An antibody Fv against a Rahnella stress tolerance protein

Our target is a stress tolerance protein of the NirD/YgiW/YdeI family from Rahnella, or possibly one domain of it. The site is a patch of strands and their connecting loops.

Here is the target: MVKKSALLIMLFPMFALANHSHTREVTVAQAKTLRDDARVMLTGKIISYAGDDDRYWFQDSTGKIRIDVDDDDDDDERRLIGKTVHIIGDVDKDDGRVEIDVDHVVVGN

And here is the starting Fv: VH: QVQLQHSGGGLEQPGGSLRISCAASGFIFSEYTMSWVRQAPGKGLQWVSTIYGDGSTTHYADSVRGRFTVSRDTSKNMVYLQMNSLRVEDTALYYCVKEDVINEFWGQGTLVTVSS VL: DIQMTQSPATLSVSPGETVTLSCRASQSVEGLLAWYRHKAGQAPMILVSGASLRASGAPARFSGSGYGTEFTLTITSLQSEDFAVYYCLQSEDDVDTFGQGTKVEVK

A model of the two together, with the target as the first chain:
Amino acid sequence: MVKKSALLIMLFPMFALANHSHTREVTVAQAKTLRDDARVMLTGKIISYAGDDDRYWFQDSTGKIRIDVDDDDDDDERRLIGKTVHIIGDVDKDDGRVEIDVDHVVVGN
Amino acid sequence: QVQLQHSGGGLEQPGGSLRISCAASGFIFSEYTMSWVRQAPGKGLQWVSTIYGDGSTTHYADSVRGRFTVSRDTSKNMVYLQMNSLRVEDTALYYCVKEDVINEFWGQGTLVTVSS
Amino acid sequence: DIQMTQSPATLSVSPGETVTLSCRASQSVEGLLAWYRHKAGQAPMILVSGASLRASGAPARFSGSGYGTEFTLTITSLQSEDFAVYYCLQSEDDVDTFGQGTKVEVK
């Protein structure tokens, strides 16, 4: 089942182990408070396109934030809308707006 | 199976207070945004309030901001709406909603009546 | 404040027809638009989220389209349960806003 419930529990042990690797998982709300270029990892859902290609609205339990996914693999043809994902990228603050410049996406369930 | 069980509705006077509740089961409660939506008699749907999964963020419709407070208790899997300074126009059927991008689950609603 | 305007206000149609409902936002909401069916005596049911993502419980005859300010819901081959009120909802800002509804009724 691509739905949320069973697989989310199995993914969280990996999060506990990552606490020793200098990787920090943050929420959308926390990411908005970080400085420009901060390196972050988030878990949430991609809920719609957000303007240009490869830009999306990403939502978790704390809010929503625009993400820019640098994915040059057109042959992947993965549709990210509606997927639960783990993203890794950098906070991008520009003129009062906060986004995540994503360079790594893992589709989870 | 997602279940949302309402309680706490009833009759109040203008200026009074009432707390309505929603008991959630069948999902990992703390991972999901919960909302309140209402429908006054003969009217359309109106969003009232949203509370995000960790409780850190709340949002309110202008018509209730400052009077209503949404909260959640993760240990009891409960969502609450504390309604203060009630007005006749707050009379409505109040729905608790589990939000998700692809799916939403709605409770059956609880009726709040505000009249002299 | 973002205002959502649905049209038509009421639509009288026969079972089996294909209909298109419209929702307009006063400013861009990008793709942050959902559609709901609300039958009397039942809780509302989400049909579409993200403007075009059909909810998993929604029948395949429902499809959504649009981006920015103009959105449509298409219902092919109307069934008896589709005679109901339909709402759009924007969630681009911190306050969610329903449109006023379109009533679809039997002719």

Residues marked HC or LC belong to the binder's heavy or light chain, and unmarked ones to the target. Numbering is sequential along each chain, not by an antibody scheme. Every structure and every effect on binding is a computational prediction, not a measurement.

At the outset, the heavy chain meets the Ser61 loop and the Lys45 strand, while the light chain covers Ile47, Trp57, Lys64 and Arg66 and reaches Tyr49 and Ile81. We compare each variant with the reference, the best design so far.

We begin with HC Tyr32Leu, Tyr52Asn, Asp54Ser and Asp100Thr. HC Tyr52 rests on Ser61, Thr62 and Gly63, HC Asp54 grazes Thr62, HC Asp100 grazes Lys45, and HC Tyr32 has no consistent partner. If these mutations are made, binding is predicted to be poorer. No reliable pose emerges. Losing the broad ring over the loop is one plausible cause.

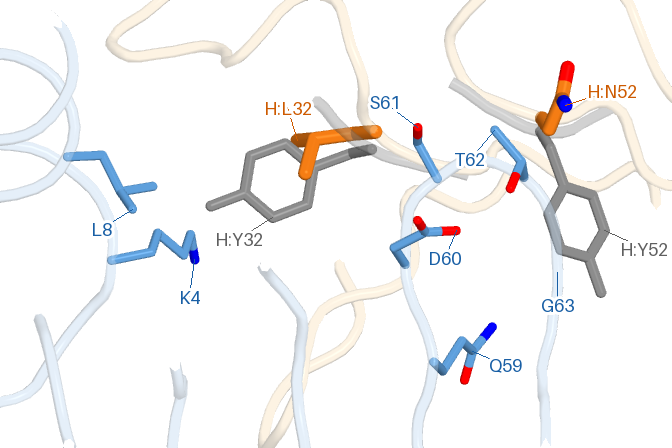
HC Tyr52Asn and Tyr32Leu are overlaid on the reference pose near Ser61, Thr62 and Gly63, with old side chains gray, new ones orange and target residues blue. Each close-up shows one of several predicted models, with close polar atoms joined by dashes; the text counts only contacts that most of the models share.

Next come HC Val101Tyr and LC Leu32Tyr. The valine lies against Lys45 and Ile47, the leucine against Ile47, Trp57 and Lys64. The pair yields a binder expected to grip less firmly than the reference. Its placement is uncertain. Both aliphatic side chains meet at Ile47, where rings may be too bulky.

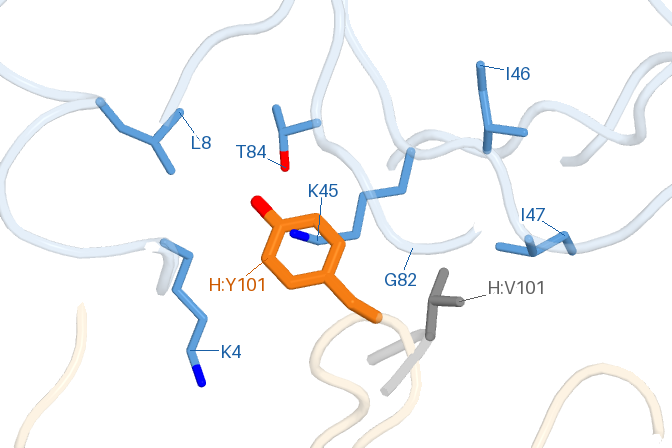
HC Val101Tyr is overlaid on the reference pose beside Lys45, Ile47 and Gly82.

Now take HC Gly53Ala with LC Leu53Lys. The glycine makes a backbone-to-backbone hydrogen bond with Ser61, and the leucine touches Ile81. This variant is modelled to engage the target less strongly, and it finds no dependable pose. A methyl group might hinder the close backbone approach, or a charge might suit Ile81 badly.

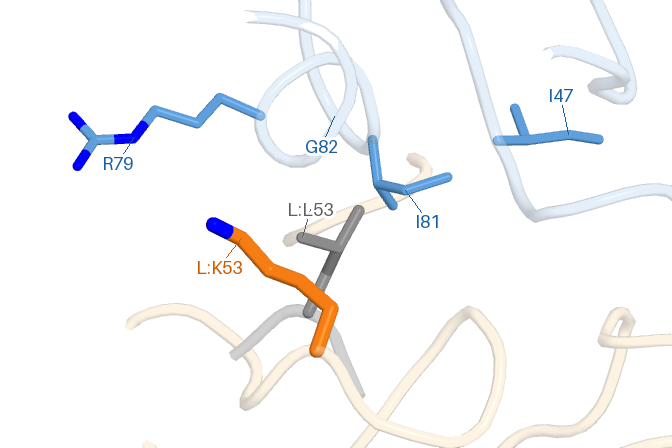
LC Leu53Lys is shown with Ile47, Arg79, Ile81 and Gly82.

Consider HC Asp100Tyr and LC Glu30Ile. The aspartate only brushes Lys45, while the glutamate lies on Ala50 and Trp57, hydrogen-bonds to Trp57 and forms a salt bridge with Arg66. With these mutations, predicted binding is far poorer. We have no trustworthy pose, but isoleucine can supply neither polar interaction, which may explain much of the loss.

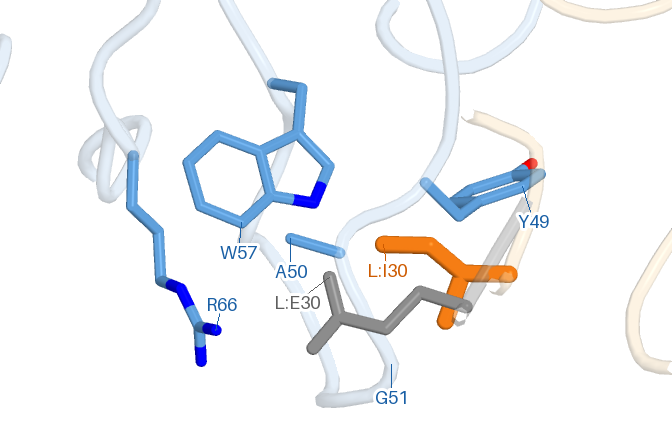
LC Glu30Ile is shown with Ala50, Trp57 and Arg66.

Another variant combines HC Glu31Asp, Tyr52Leu and Gly53Glu with LC Ser56Tyr. HC Glu31 skims Ser61, HC Tyr52 and Gly53 hold that same loop, and LC Ser56 makes no lasting contact. The result is a far weaker predicted grip, with no settled pose. I suspect the loop contacts, since the ring is removed and a charged side chain replaces the glycine.

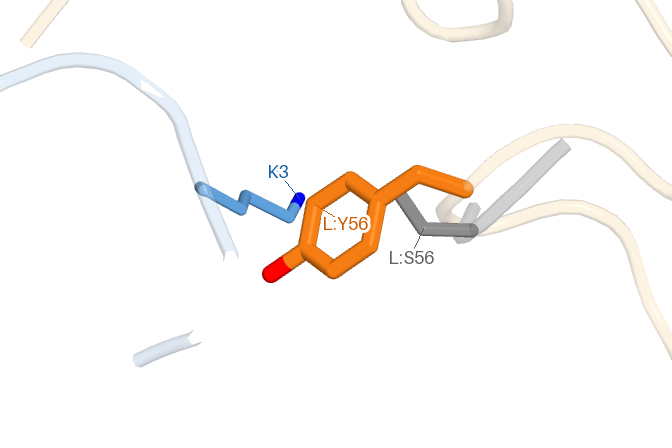
LC Ser56Tyr is overlaid on the reference pose near Lys3.

What about HC Tyr32Trp and Phe105Asn? Neither original residue touches the target consistently. The variant is computed to engage far less strongly, and cannot be placed with confidence. Contacts don't explain this, though these aromatics may support the binder's own loops.

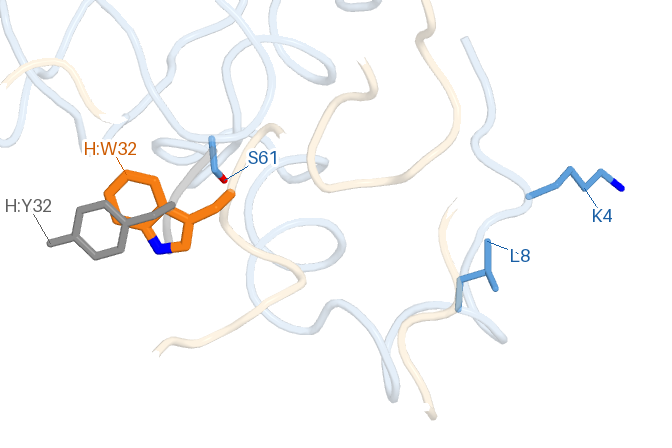
HC Tyr32Trp is shown with Lys4, Leu8 and Ser61.

We turn to HC Thr33Val and LC Glu92Tyr, where the old residues just reach Ser61 and Lys64, respectively. If both are made, binding is predicted to be far better, and this becomes the reference. The pose shifts, with HC Val33 against Thr62 and LC Tyr92 against Trp57, while LC Glu30 stops packing on Trp57 and LC Leu53 leaves Ile81. Trading marginal polar contacts for nonpolar packing probably helps, though we cannot divide the credit.

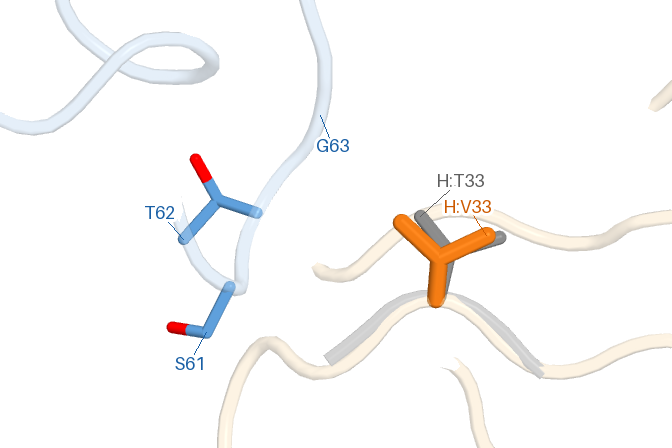
HC Thr33Val is shown by Ser61, Thr62 and Gly63, with the old binder laid onto the new pose.

On that background we try HC Val33Ile, Thr57Asn and Ile102Arg with LC Leu53Ile. HC Val33 touches Thr62, HC Thr57 has no regular partner, HC Ile102 lies on Lys45, and LC Leu53 now sits on Ile47 and Gly82. These yield a binder predicted to grip more firmly, so all four are carried forward.

The pose moves again. HC Ile33 packs against Gln59 and Ser61, HC Asn57 grazes Thr62, HC Arg102 hydrogen-bonds to the Gly82 backbone, and LC Ile53 covers Ile81 and Gly82. HC Ser30 gains a backbone hydrogen bond to Ser61, and HC Tyr52 regains Ser61 and Thr62. Packing is lost between HC Val101 and Asp60, LC Glu30 and Ala50, and LC Tyr92 and Trp57. The gain may come from holding both the Ser61 loop and the Gly82 region more closely.

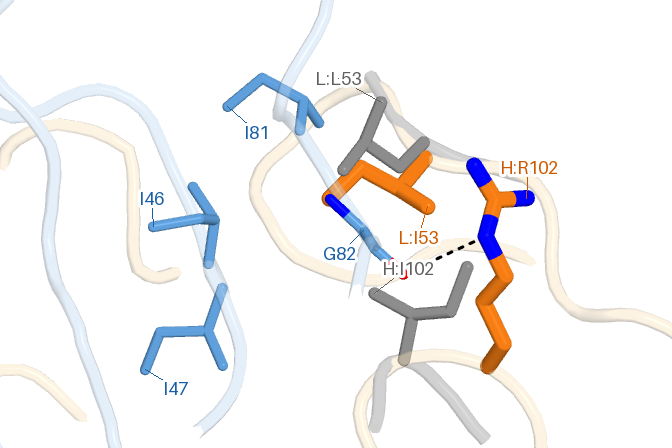
LC Leu53Ile and HC Ile102Arg are shown by Ile47, Ile81 and Gly82, with the old binder laid onto the new pose.

Next are HC Arg102Tyr and LC Tyr92Phe. The arginine bonds to the Gly82 backbone, and the tyrosine now has a backbone hydrogen bond to Lys64 and a hydrogen bond to Arg66. This variant is modelled to engage far less strongly. HC Tyr102 touches Gly82 and bonds to the Ile46 and Gly82 backbones, while LC Phe92 packs on Trp57 without either former bond. Neighbouring contacts rearrange, with HC Ser30 losing its bond and HC Val101 leaving Gly82. Those losses may matter, but the contacts don't single out a cause.

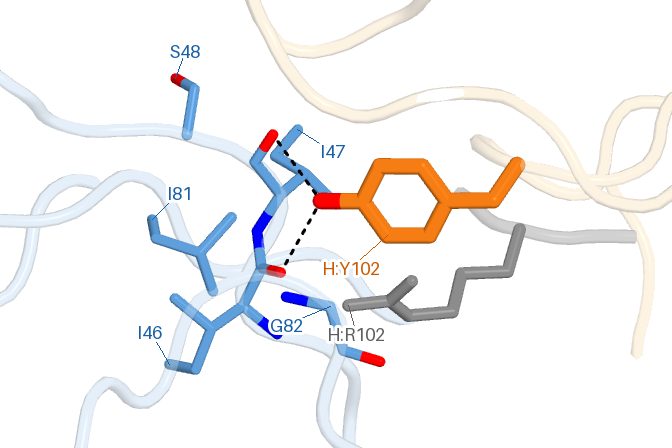
HC Arg102Tyr is shown with Ile46, Ile81 and Gly82.

Now we pair HC Tyr52Glu with LC Gly50Glu. The tyrosine spans Ser61 to Gly63, and the glycine lightly touches Ile47 and Ser48. With these mutations, binding is expected to be far poorer, and no reliable pose appears. Either losing the ring again or forcing a carboxylate against the strand could be responsible.

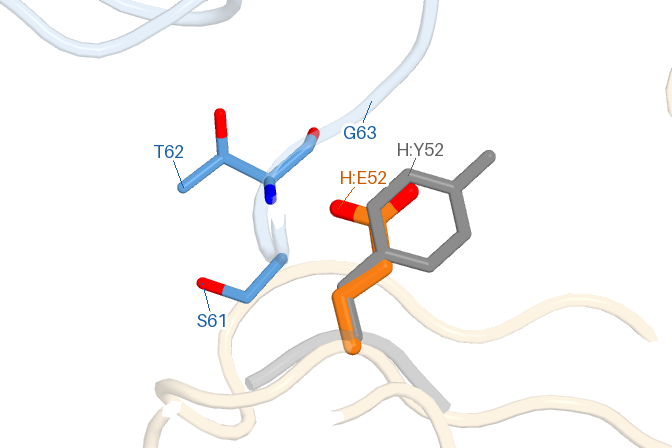
HC Tyr52Glu is overlaid on the reference pose beside Ser61, Thr62 and Gly63.

HC Glu31Phe and LC Gly50Leu alter residues that only skim the target, the first at Ser61 and the second at Ile47 and Ser48. They yield a binder predicted to grip far less firmly, with no clear placement. Variants with either a charged or a nonpolar side chain at LC 50 have now suffered, hinting at a lack of room.

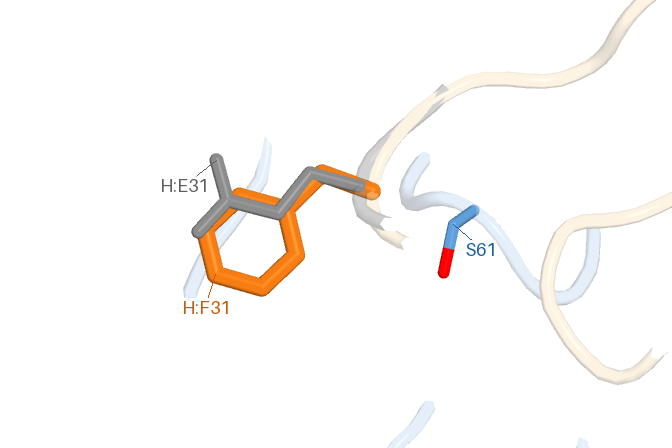
HC Glu31Phe is overlaid on the reference pose beside Ser61.

Then we have HC Tyr32Glu and Asp100Glu with LC Glu30Gly and Gly50Leu. HC Tyr32 brushes Lys45 and Ser61, HC Asp100 now forms a salt bridge with Lys45, LC Glu30 holds Trp57 and Arg66, and LC Gly50 skims the Ile47 strand. Computed engagement is far weaker, and the pose is unresolved. Stripping the LC 30 carboxylate and crowding LC 50 are both reasonable suspects.

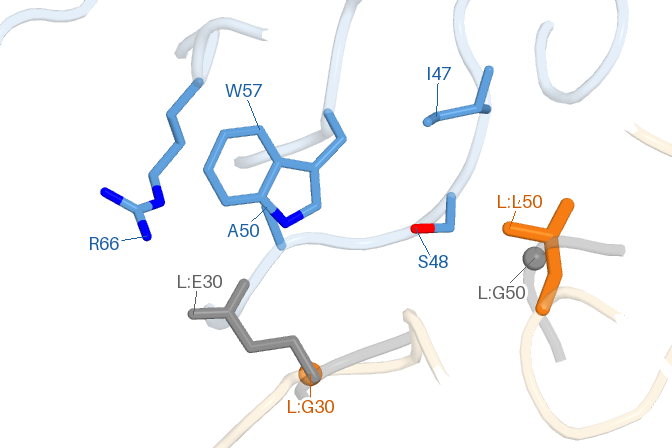
LC Glu30Gly and Gly50Leu are shown with Ile47, Ser48, Trp57 and Arg66.

Take HC Tyr32Thr and LC Ile53Val. The tyrosine grazes Lys45 and Ser61, and the isoleucine covers Ile81 and Gly82. If both are made, predicted binding is poorer. HC Thr32 brushes only Ser61, and LC Val53 keeps only Ile81. HC Val101 and Arg102 also let go of Gly82, and HC Ser30 loses its bond, although HC Asn57 and LC Glu30 gain contacts. The smaller side chains seem to loosen the hold around Gly82.

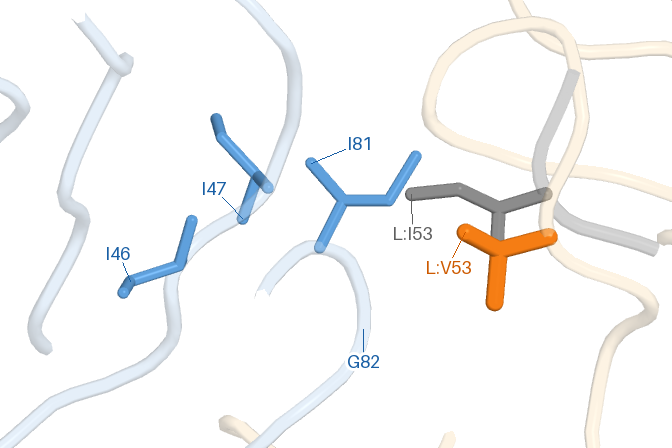
LC Ile53Val is shown with Ile47, Ile81 and Gly82.

We move to HC Ser30Ala and LC Leu32Phe. The serine has a backbone hydrogen bond to Ser61, and the leucine nestles among Ile47, Ser48, Trp57 and Lys64. The pair gives a far weaker predicted grip and no credible pose. As with tyrosine earlier, a ring at LC 32 may overfill that space.

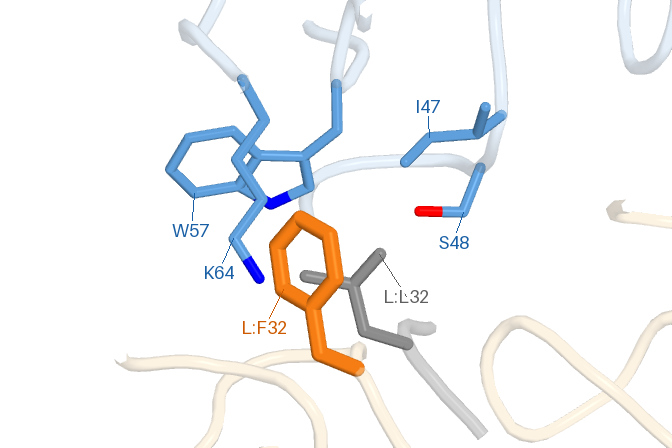
LC Leu32Phe is shown with Ile47, Ser48, Trp57 and Lys64.

Now consider HC Glu31Lys and LC Glu30Asp. The heavy-chain glutamate grazes Ser61, while the light-chain one packs and hydrogen-bonds with Trp57 and pairs with Arg66. This variant is modelled to engage more strongly, and becomes the reference. HC Lys31 still only grazes Ser61. LC Asp30 keeps the glutamate's interactions and adds Ala50, and LC Gly31 gains a backbone-to-backbone hydrogen bond with Tyr49. The shorter acid may draw the loop closer, though the charge reversal at HC 31 could also contribute.

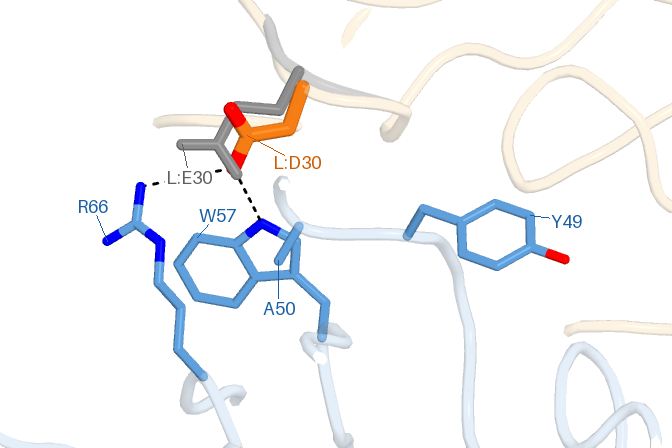
LC Glu30Asp is shown with Tyr49, Ala50, Trp57 and Arg66.

From there we make HC Ser30Arg and Arg102Leu with LC Ile53Trp and Tyr92Phe. HC Ser30 now just brushes Ser61, HC Arg102 bonds to Gly82, LC Ile53 covers Ile81 and Gly82, and LC Tyr92 bonds to Lys64 and Arg66. Binding is predicted to be comparable, so the reference stays. HC Arg30 remains peripheral, HC Leu102 rests on Ile81 and Gly82, and LC Trp53 spreads over Ile46 to Tyr49 and Ile81. LC Phe92 touches Trp57 and keeps the Lys64 bond. Added packing may offset the lost hydrogen bonds, and phenylalanine alone probably does not explain the earlier drop.

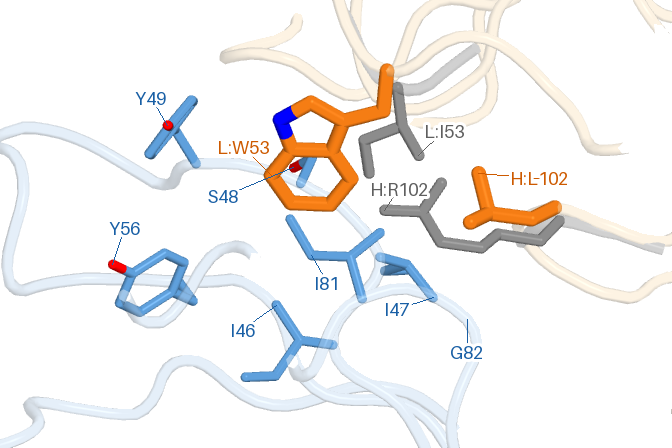
LC Ile53Trp and HC Arg102Leu are shown by Ile46 to Tyr49, Ile81 and Gly82, with the old binder laid onto the new pose.

Next, HC Val101Leu joins LC Gly31Glu. The valine fits against Lys45, Ile47 and Gly82, and the glycine bonds to the Tyr49 backbone. They yield a binder expected to grip far less firmly, without a dependable pose. Both add bulk where the fit is presumably already close.

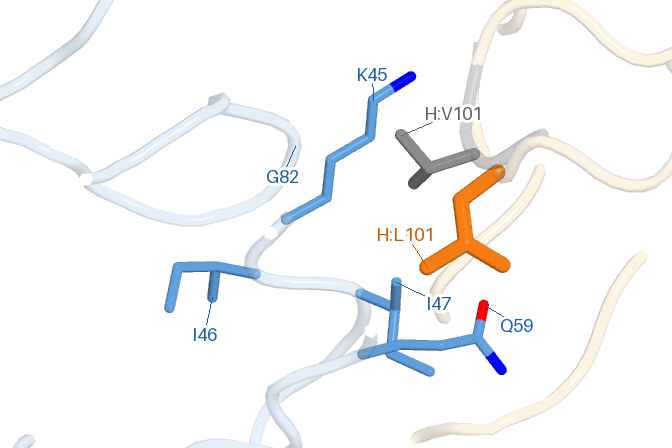
HC Val101Leu is overlaid on the reference pose beside Lys45, Ile47 and Gly82.

The best design therefore carries HC Glu31Lys, Thr33Ile, Thr57Asn and Ile102Arg, with LC Glu30Asp, Leu53Ile and Glu92Tyr. Its modelled interface is confident, and its predicted binding is far better than at the start.

Here is its sequence: VH: QVQLQHSGGGLEQPGGSLRISCAASGFIFSKYIMSWVRQAPGKGLQWVSTIYGDGSNTHYADSVRGRFTVSRDTSKNMVYLQMNSLRVEDTALYYCVKEDVRNEFWGQGTLVTVSS VL: DIQMTQSPATLSVSPGETVTLSCRASQSVDGLLAWYRHKAGQAPMILVSGASIRASGAPARFSGSGYGTEFTLTITSLQSEDFAVYYCLQSYDDVDTFGQGTKVEVK

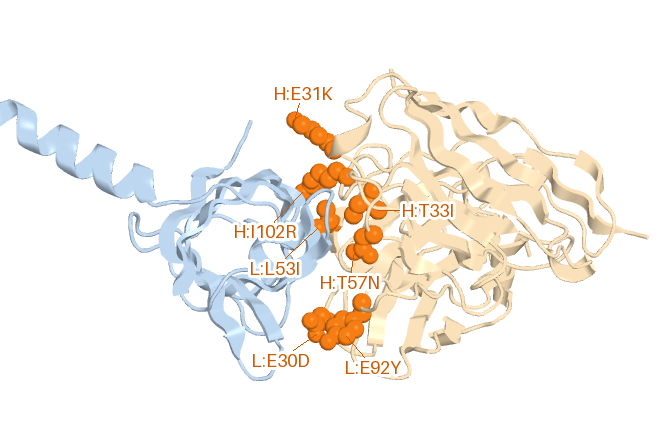
The whole final complex has the target in pale blue, the binder in pale orange and side chains that differ from the start as orange spheres.

So what does this target want? Because mutations always came in groups, the lessons for single positions are inferences. Around Ile47, the predictions favor compact aliphatic residues, HC Val101 and LC Leu32. They favor an acid at LC 30 for Trp57 and Arg66, with aspartate in the best design, and HC Asp100 opposite Lys45. Over the Ser61 loop, they favor the HC Tyr52 ring and a branched nonpolar residue at HC 33.

Near Ile81 and Gly82, the preferred pairing is LC Ile53 with HC Arg102, though tryptophan and leucine there belong to a variant that fares about as well. LC Tyr92 and Ser91 supply hydrogen bonds to Lys64, the tyrosine also reaches Arg66, and framework LC Tyr67 covers Tyr49 to Gly51.

Finally, the predictions favor keeping glycine at HC 53, LC 31 and LC 50, where the backbone approaches the target. They argue against enlarging HC 101 or LC 32, removing the LC 30 acid, or replacing HC Tyr52 or even the barely contacting HC Tyr32.